Biochemist: An arginine set among an aspartate and two leucines stands out at this site. The target is an RCK N-terminal domain-containing protein from Actinomycetes, possibly just one domain of it.

Its sequence is: MSGLTVVVGYGNAALDVLRHLPLCDDVVVLDQDPIALTGAIANGARVVRGDGRDLCELRHAGVQFAGKVVVAVPDDQDGMQITLAARSLNRSAVVVAAVREPANQDLFARLGADEVFVHRCAKEQLP

The 84-residue minibinder starts as: SELRRLIERMKRRIKRLLRKMAEENPDADRMVRRVRRQVDESDGEDLEEDARLLKVQLQVVRYQLRVMRRRAAEEEEEEEEEEQ

Modelled complex:
């Protein structure tokens, strides 16, 4: 299995997922936000700027060769689309999704996620 | 039921868009095959979950087709400008 990990969406959820994974030798971050990419570079990752829903951008980030793909965007509708796209490019990778709404867990799994982490900011969403 | 009719309508639309995707971008053939298989294997045990899954699949296929067309148009404009 490849040692490449591709992270789509670089923020607190991605960092939380990465802390729970075995040490990753080779990390590529795919994100649209240049501030997120700057942070990823500072933490030692290679970066690709792009939209993870786009197959060409996922290929550019190396998803087809990855051993792991972390889908950690803040919007679950986007995350589900990215999960399907990533699984379409790589049948064997371990796809880990950070899911914001617990009700979406089964959909992420059906779309191709092997592991699902519910990343809730309960304090920020209090009524 | 209205939900069964919606599901069948979405399946037909997805299949139509998949044919266009396969014609316009051979590099997307793995996604086309995967989505087609998932649409064909829908078992109907939970119609609401099936509809939600199909909506995501439809969004993915529409997005990929839109992006591919935008790239093709941008490449044509760049080639025309360089020829001037």
């Amino acid at each position: 299995m490849s040692g490449l990990t591709v992270v789509v969406g670089y923020g607190n959820a991605a960092l939380d997922v990465l802390r729970h994974l075995p040490l990753c030798d080779d990390v590529v971050v795919l994100d649209q936000d240049p501030i997120a990419l700057t942070g990823a570079i500072a933490n030692g990752a290679r970066v690709v700027r792009g939209d993870g829903r786009d197959l060409c951008e996922l290929r550019h980030a190396g998803v087809q060769f990855a051993g792991k793909v972390v889908v950690a965007v803040p919007d679950d509708q986007d995350g589900m689309q990215i999960t399907l796209a990533a699984r379409s490019l790589n049948r064997s990778a371990v796809v880990v999704a950070a899911v914001r709404e617990p009700a979406n867990q089964d959909l992420f799994a059906r779309l191709g996620a092997d592991e699902v982490f519910v990343h809730r900011c309960a304090k920020e969403q209090l009524p | 039921s209205e939900l069964r009719r919606l599901i069948e309508r979405m399946k037909r639309r997805i299949k139509r868009l998949l044919r266009k995707m396969a014609e316009e971008n051979p590099d997307a053939d793995r996604m086309v095959r995967r989505v087609r298989r998932q649409v064909d294997e829908s078992d109907g045990e939970d119609l609401e979950e099936d509809a939600r899954l199909l909506k995501v699949q439809l969004q993915v296929v529409r997005y990929q087709l839109r992006v591919m067309r935008r790239r093709a148009a941008e490449e044509e404009e760049e080639e025309e400008e360089e020829e001037q």

Structural biologist: That arginine is the target's R110, on a largely helical surface facing the binder's second and third helices. Every structure and outcome here is computed, not measured.

Biochemist: What does E49F do in the binder's third helix?

Structural biologist: Predicted binding is greatly improved. Glutamate forms a salt bridge with the target's R110 but sits near its negative D106. Phenylalanine packs against both, and against L107, probably gaining by covering nonpolar surface and relieving repulsion. Binder D50 also loses its bridge to R110, while binder R52 gains a hydrogen bond to the target's A103 backbone. This variant becomes the incumbent.

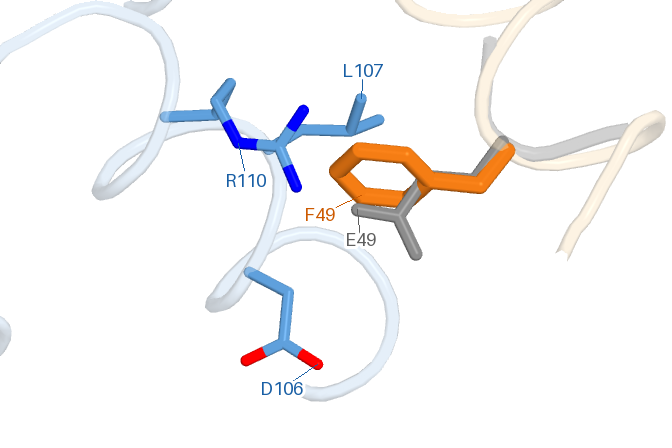
E49F beside target D106, L107 and R110, with the old side chain gray, the new one orange and target residues blue. Dashes in these pictures mark polar contacts in a single prediction; a bond that most other predictions lack is treated as absent in the text.

Biochemist: And F49N+R70F, both in that helix?

Structural biologist: That variant is predicted to bind much more weakly. Asparagine keeps none of the ring's contacts, while F70 reaches the target's L55 from a previously unengaged position. I suspect the lost ring, though the mutations aren't separated. The incumbent stays.

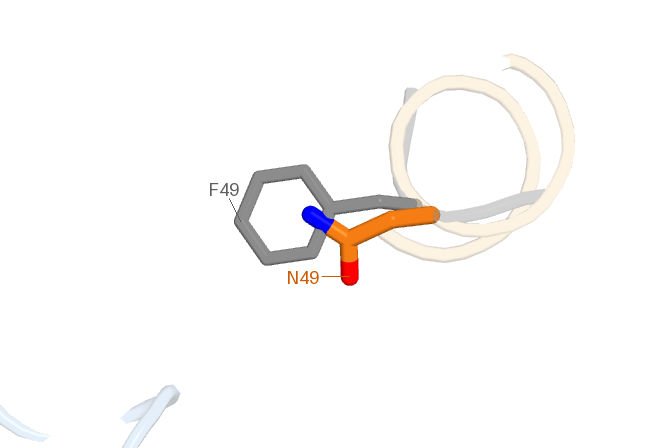
F49N, with the old binder laid onto the new pose and no target residue near enough to draw.

Biochemist: What about R52I, about a turn along from F49?

Structural biologist: It is expected to hurt badly, and the complex cannot be modelled with confidence. Arginine hydrogen-bonds to the target's N104 and A103 backbone while lying against L107. An isoleucine side chain cannot make those bonds, a plausible but uncertain explanation. R52 is kept.

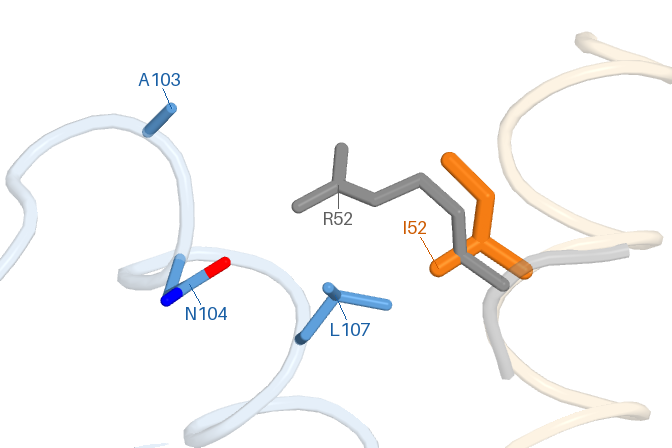
R52I with target A103, N104 and L107.

Biochemist: How does M31I+Q64A fare, with one mutation in each contacting helix?

Structural biologist: Predicted binding is sharply reduced. Isoleucine retains methionine's contacts with the target's L55 and S88 but misses A85. Alanine gives up glutamine's packing on L55 and its hydrogen bonds to the target backbone at R53 and L55. Either mutation could be responsible, and neither is kept.

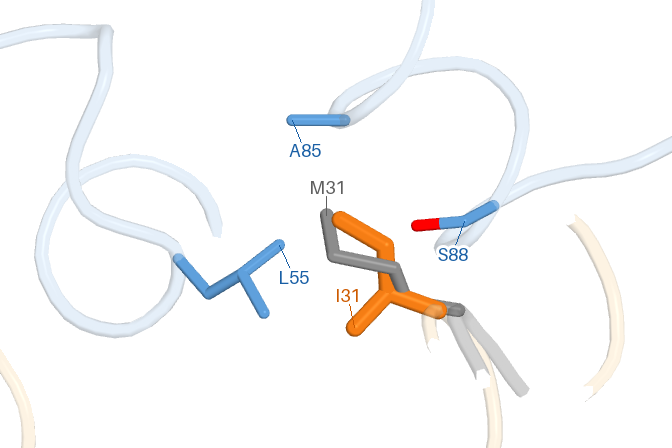
M31I with target L55, A85 and S88.

Biochemist: Farther down the third helix, what happens with R71I?

Structural biologist: It is predicted to bind more weakly, so arginine stays. R71 forms salt bridges with the target's D54 and E57 and rests against C56, whereas isoleucine makes no lasting contact. This acidic patch seems to suit a long, positive side chain.

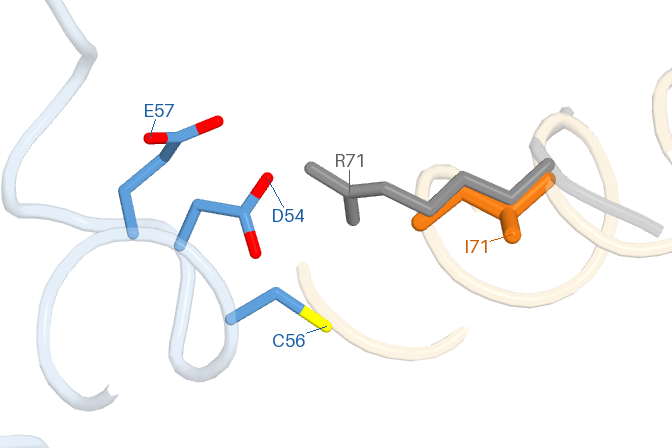
R71I with target D54, C56 and E57.

Biochemist: And M31R in the second helix?

Structural biologist: Expect it to hurt considerably. Arginine still touches the target's L55, but loses A85 and S88 and brings positive charge near the target's R59. The backbone hydrogen bond from binder D27 to R59 also disappears. Repulsion in a spot suited to nonpolar packing is a likely cause, and methionine remains.

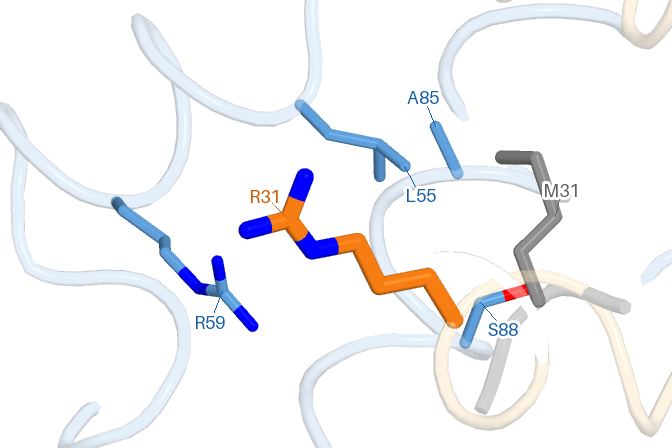
M31R with target L55, R59, A85 and S88.

Biochemist: What does Q59K change in the binder's third helix?

Structural biologist: Predicted binding is essentially unchanged. Glutamine packs against and hydrogen-bonds to the target's Q81. Lysine keeps the packing and bonds to Q77 instead, apparently an even exchange, so the incumbent stands.

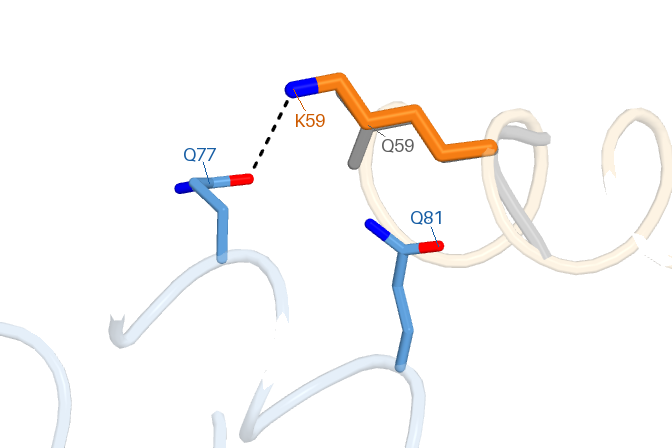
Q59K with target Q77 and Q81.

Biochemist: How about M31F?

Structural biologist: It is predicted to bind about as tightly, and isn't adopted. The ring contacts the target's L55 and S88 but not A85, and binder V60 loses touch with the target's L84. The position evidently tolerates another large nonpolar residue, and missing A85 need not be costly.

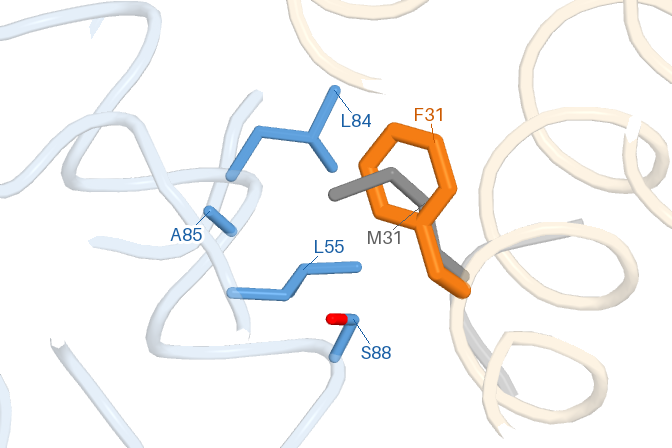
M31F with target L55, L84, A85 and S88.

Biochemist: And R34A, a turn further along the second helix?

Structural biologist: That is expected neither to help nor to hurt. Arginine lies against the target's L84, R87 and S88, while alanine reaches only S88. Losing that packing may be offset by removing a positive charge next to R87. The incumbent holds.

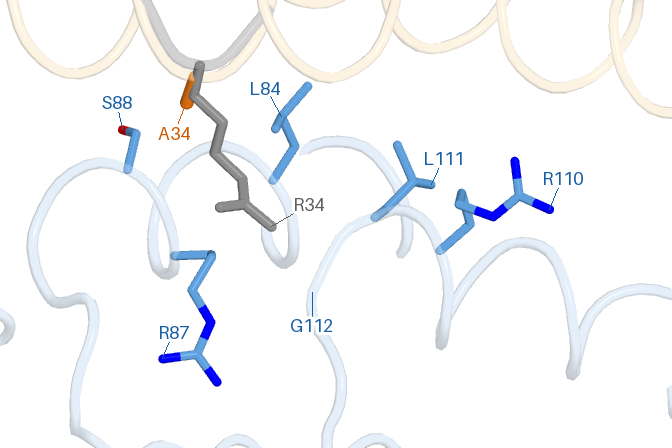
R34A with nearby target residues including L84, R87 and S88.

Biochemist: What if the variant is M31F+V56A?

Structural biologist: Predicted binding is reduced, and it is set aside. F31 again touches the target's L55 and S88. In the third helix, valine contacts the target's M80, Q81 and L111, but alanine reaches only M80. Since M31F alone is neutral, the smaller side chain at 56 probably accounts for the loss.

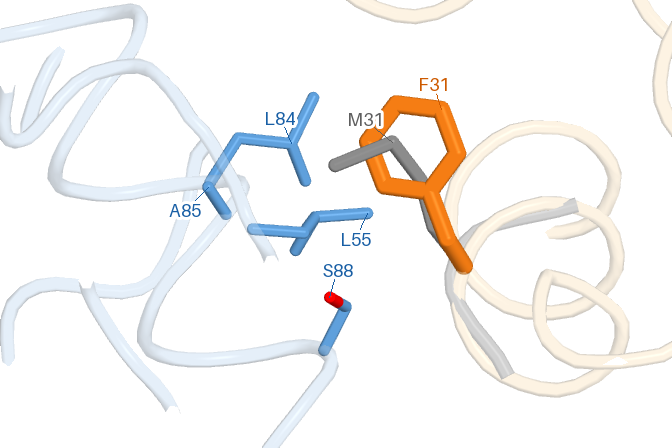
M31F, from M31F+V56A, with target L55, L84, A85 and S88.

Biochemist: What comes of F49K+Q64K?

Structural biologist: It is predicted to bind far more weakly, with no reliable placement on the target, so the new contacts are unknown. The ring against the target's D106, L107 and R110 is gone, as is the glutamine that bonds to the backbone around L55. Lysines may suit neither spot, but I can't divide the blame. Neither is carried forward.

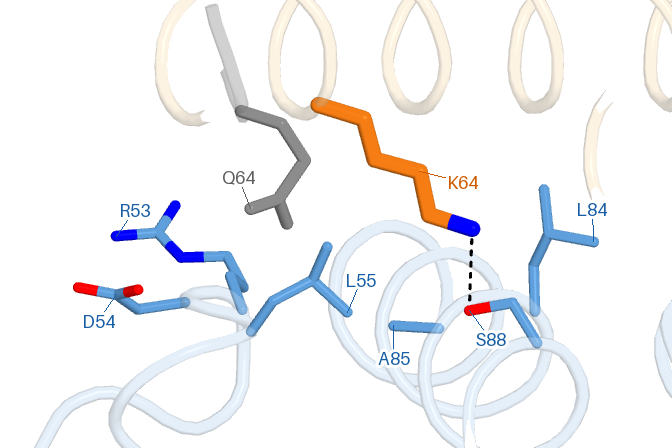
Q64K with nearby target residues including R53, D54 and L55.

Biochemist: And R34L+V60T, spanning both helices?

Structural biologist: This one is predicted to bind more tightly and becomes the incumbent. Leucine preserves the packing on the target's L84, R87 and S88 without placing charge beside R87. Threonine, similar in shape to valine, still contacts the target's Q81 and L84. A few contacts elsewhere drop out, including binder Q64's bond to the target's R53 backbone. Charge relief with packing retained is a reasonable inference, but neither mutation can take sole credit.

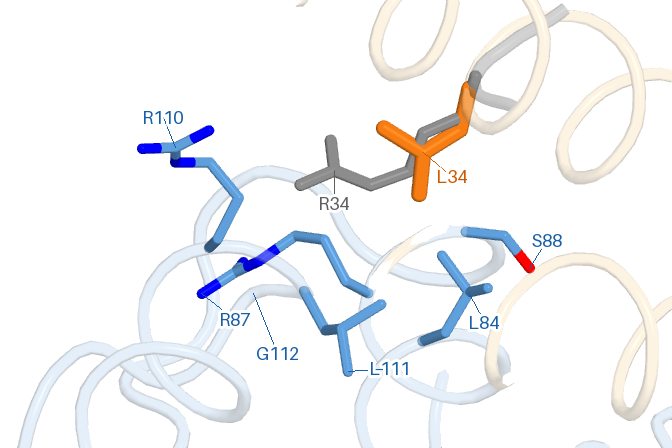
R34L with nearby target residues including L84, R87 and S88.

Biochemist: On that background, what does Q38L do in the second helix?

Structural biologist: Predicted binding stays about level. Glutamine hydrogen-bonds to the target backbone at R110 and L111, whereas leucine only grazes those two and L84. The contacts don't explain why losing the bonds costs so little. Q38 stays.

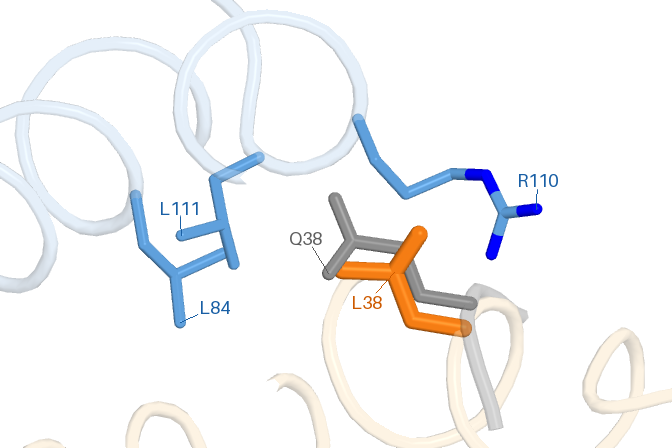
Q38L with target L84, R110 and L111.

Biochemist: How do the two aromatic mutations in L53F+Y63W fare?

Structural biologist: Together they are expected to hurt. In the third helix, F53 touches the target's L107, R110 and L111, just as leucine does. Tryptophan keeps tyrosine's contact with the target's R53 but loses D54 and the hydrogen bond to D51. The missing hydroxyl may matter, though crowding at binder position 53 could too. Both are dropped.

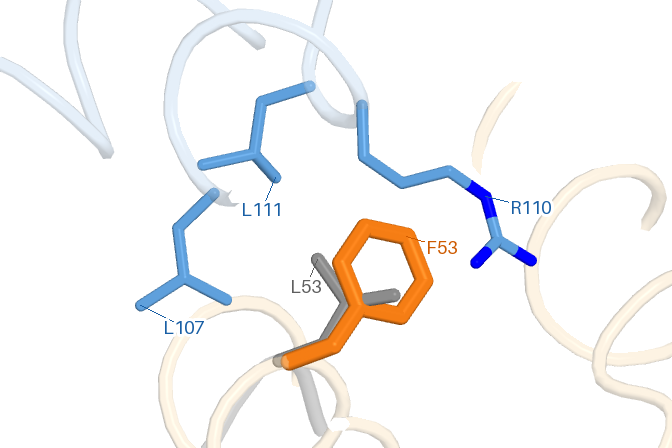
L53F with target L107, R110 and L111.

Biochemist: What about L34A+L53Y?

Structural biologist: The prediction is weaker binding, so the incumbent remains. Alanine merely brushes the target's S88, giving up L84 and R87. Tyrosine keeps leucine's partners, the target's L107, R110 and L111, while binder Q38 loses its bond to the R110 backbone. Lost packing at 34, extra bulk at 53, or both could explain it.

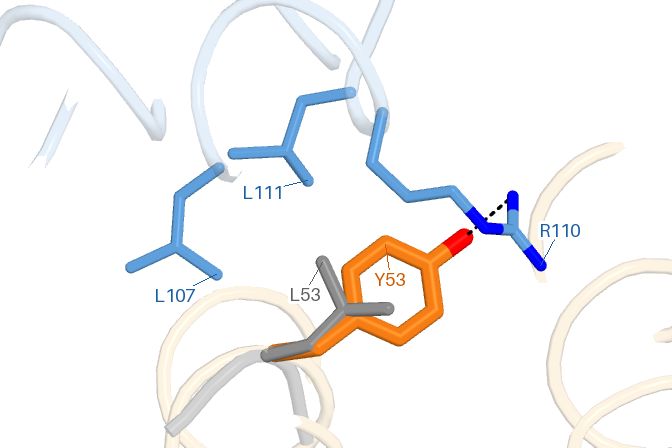
L53Y with target L107, R110 and L111.

Biochemist: And Q57L in the binder's third helix?

Structural biologist: It leaves predicted binding much the same and isn't kept. Both side chains only skim the target's L84 and L111. Elsewhere, binder R30 and Q38 gain contacts while V35, V56 and T60 lose some, perhaps cancelling out.

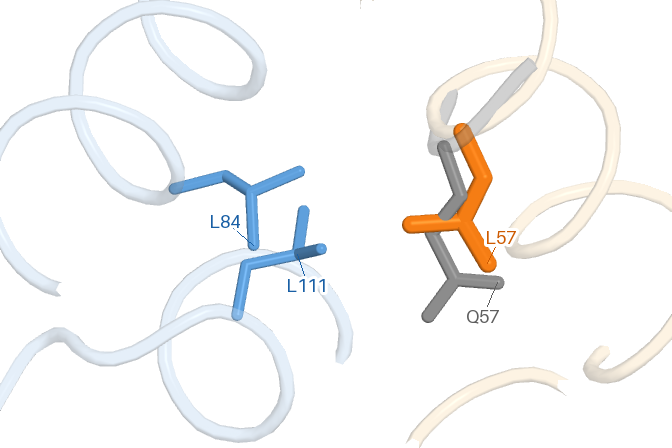
Q57L with target L84 and L111.

Biochemist: Which design comes out best overall?

Structural biologist: The one carrying R34L+E49F+V60T. It has a confidently modelled interface and is predicted to bind much more tightly than the start.

Its sequence is: SELRRLIERMKRRIKRLLRKMAEENPDADRMVRLVRRQVDESDGEDLEFDARLLKVQLQTVRYQLRVMRRRAAEEEEEEEEEEQ

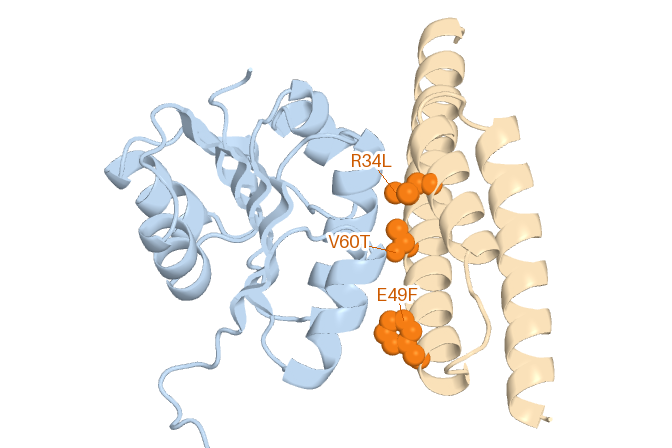
The final complex, with the target pale blue, the binder pale orange and side chains that differ from the start as orange spheres.

Biochemist: So what does this target want from a binder?

Structural biologist: The predictions favor nonpolar packing framed by specific polar contacts. They favor phenylalanine at binder 49, against the target's D106, L107 and R110, and methionine or phenylalanine at 31, by the target's L55. Valine at 56 does better than alanine against the target's M80, Q81 and L111. Leucine at 34 and threonine at 60, both on the target's L84, are favored as a pair.

For polar contacts, they favor arginine at binder 52 for the target's A103 and N104, and arginine at 71 for its D54 and E57. Binder L53, Y63 and Q64 look worth keeping, though they are only ever changed in paired mutations. Binder positions 38, 57 and 59 tolerate the replacements tried.

The predictions argue against positive charge at binder 31 near the target's R59, a return to glutamate at 49 beside its D106, and trading the arginines at 52 or 71 for a short nonpolar side chain.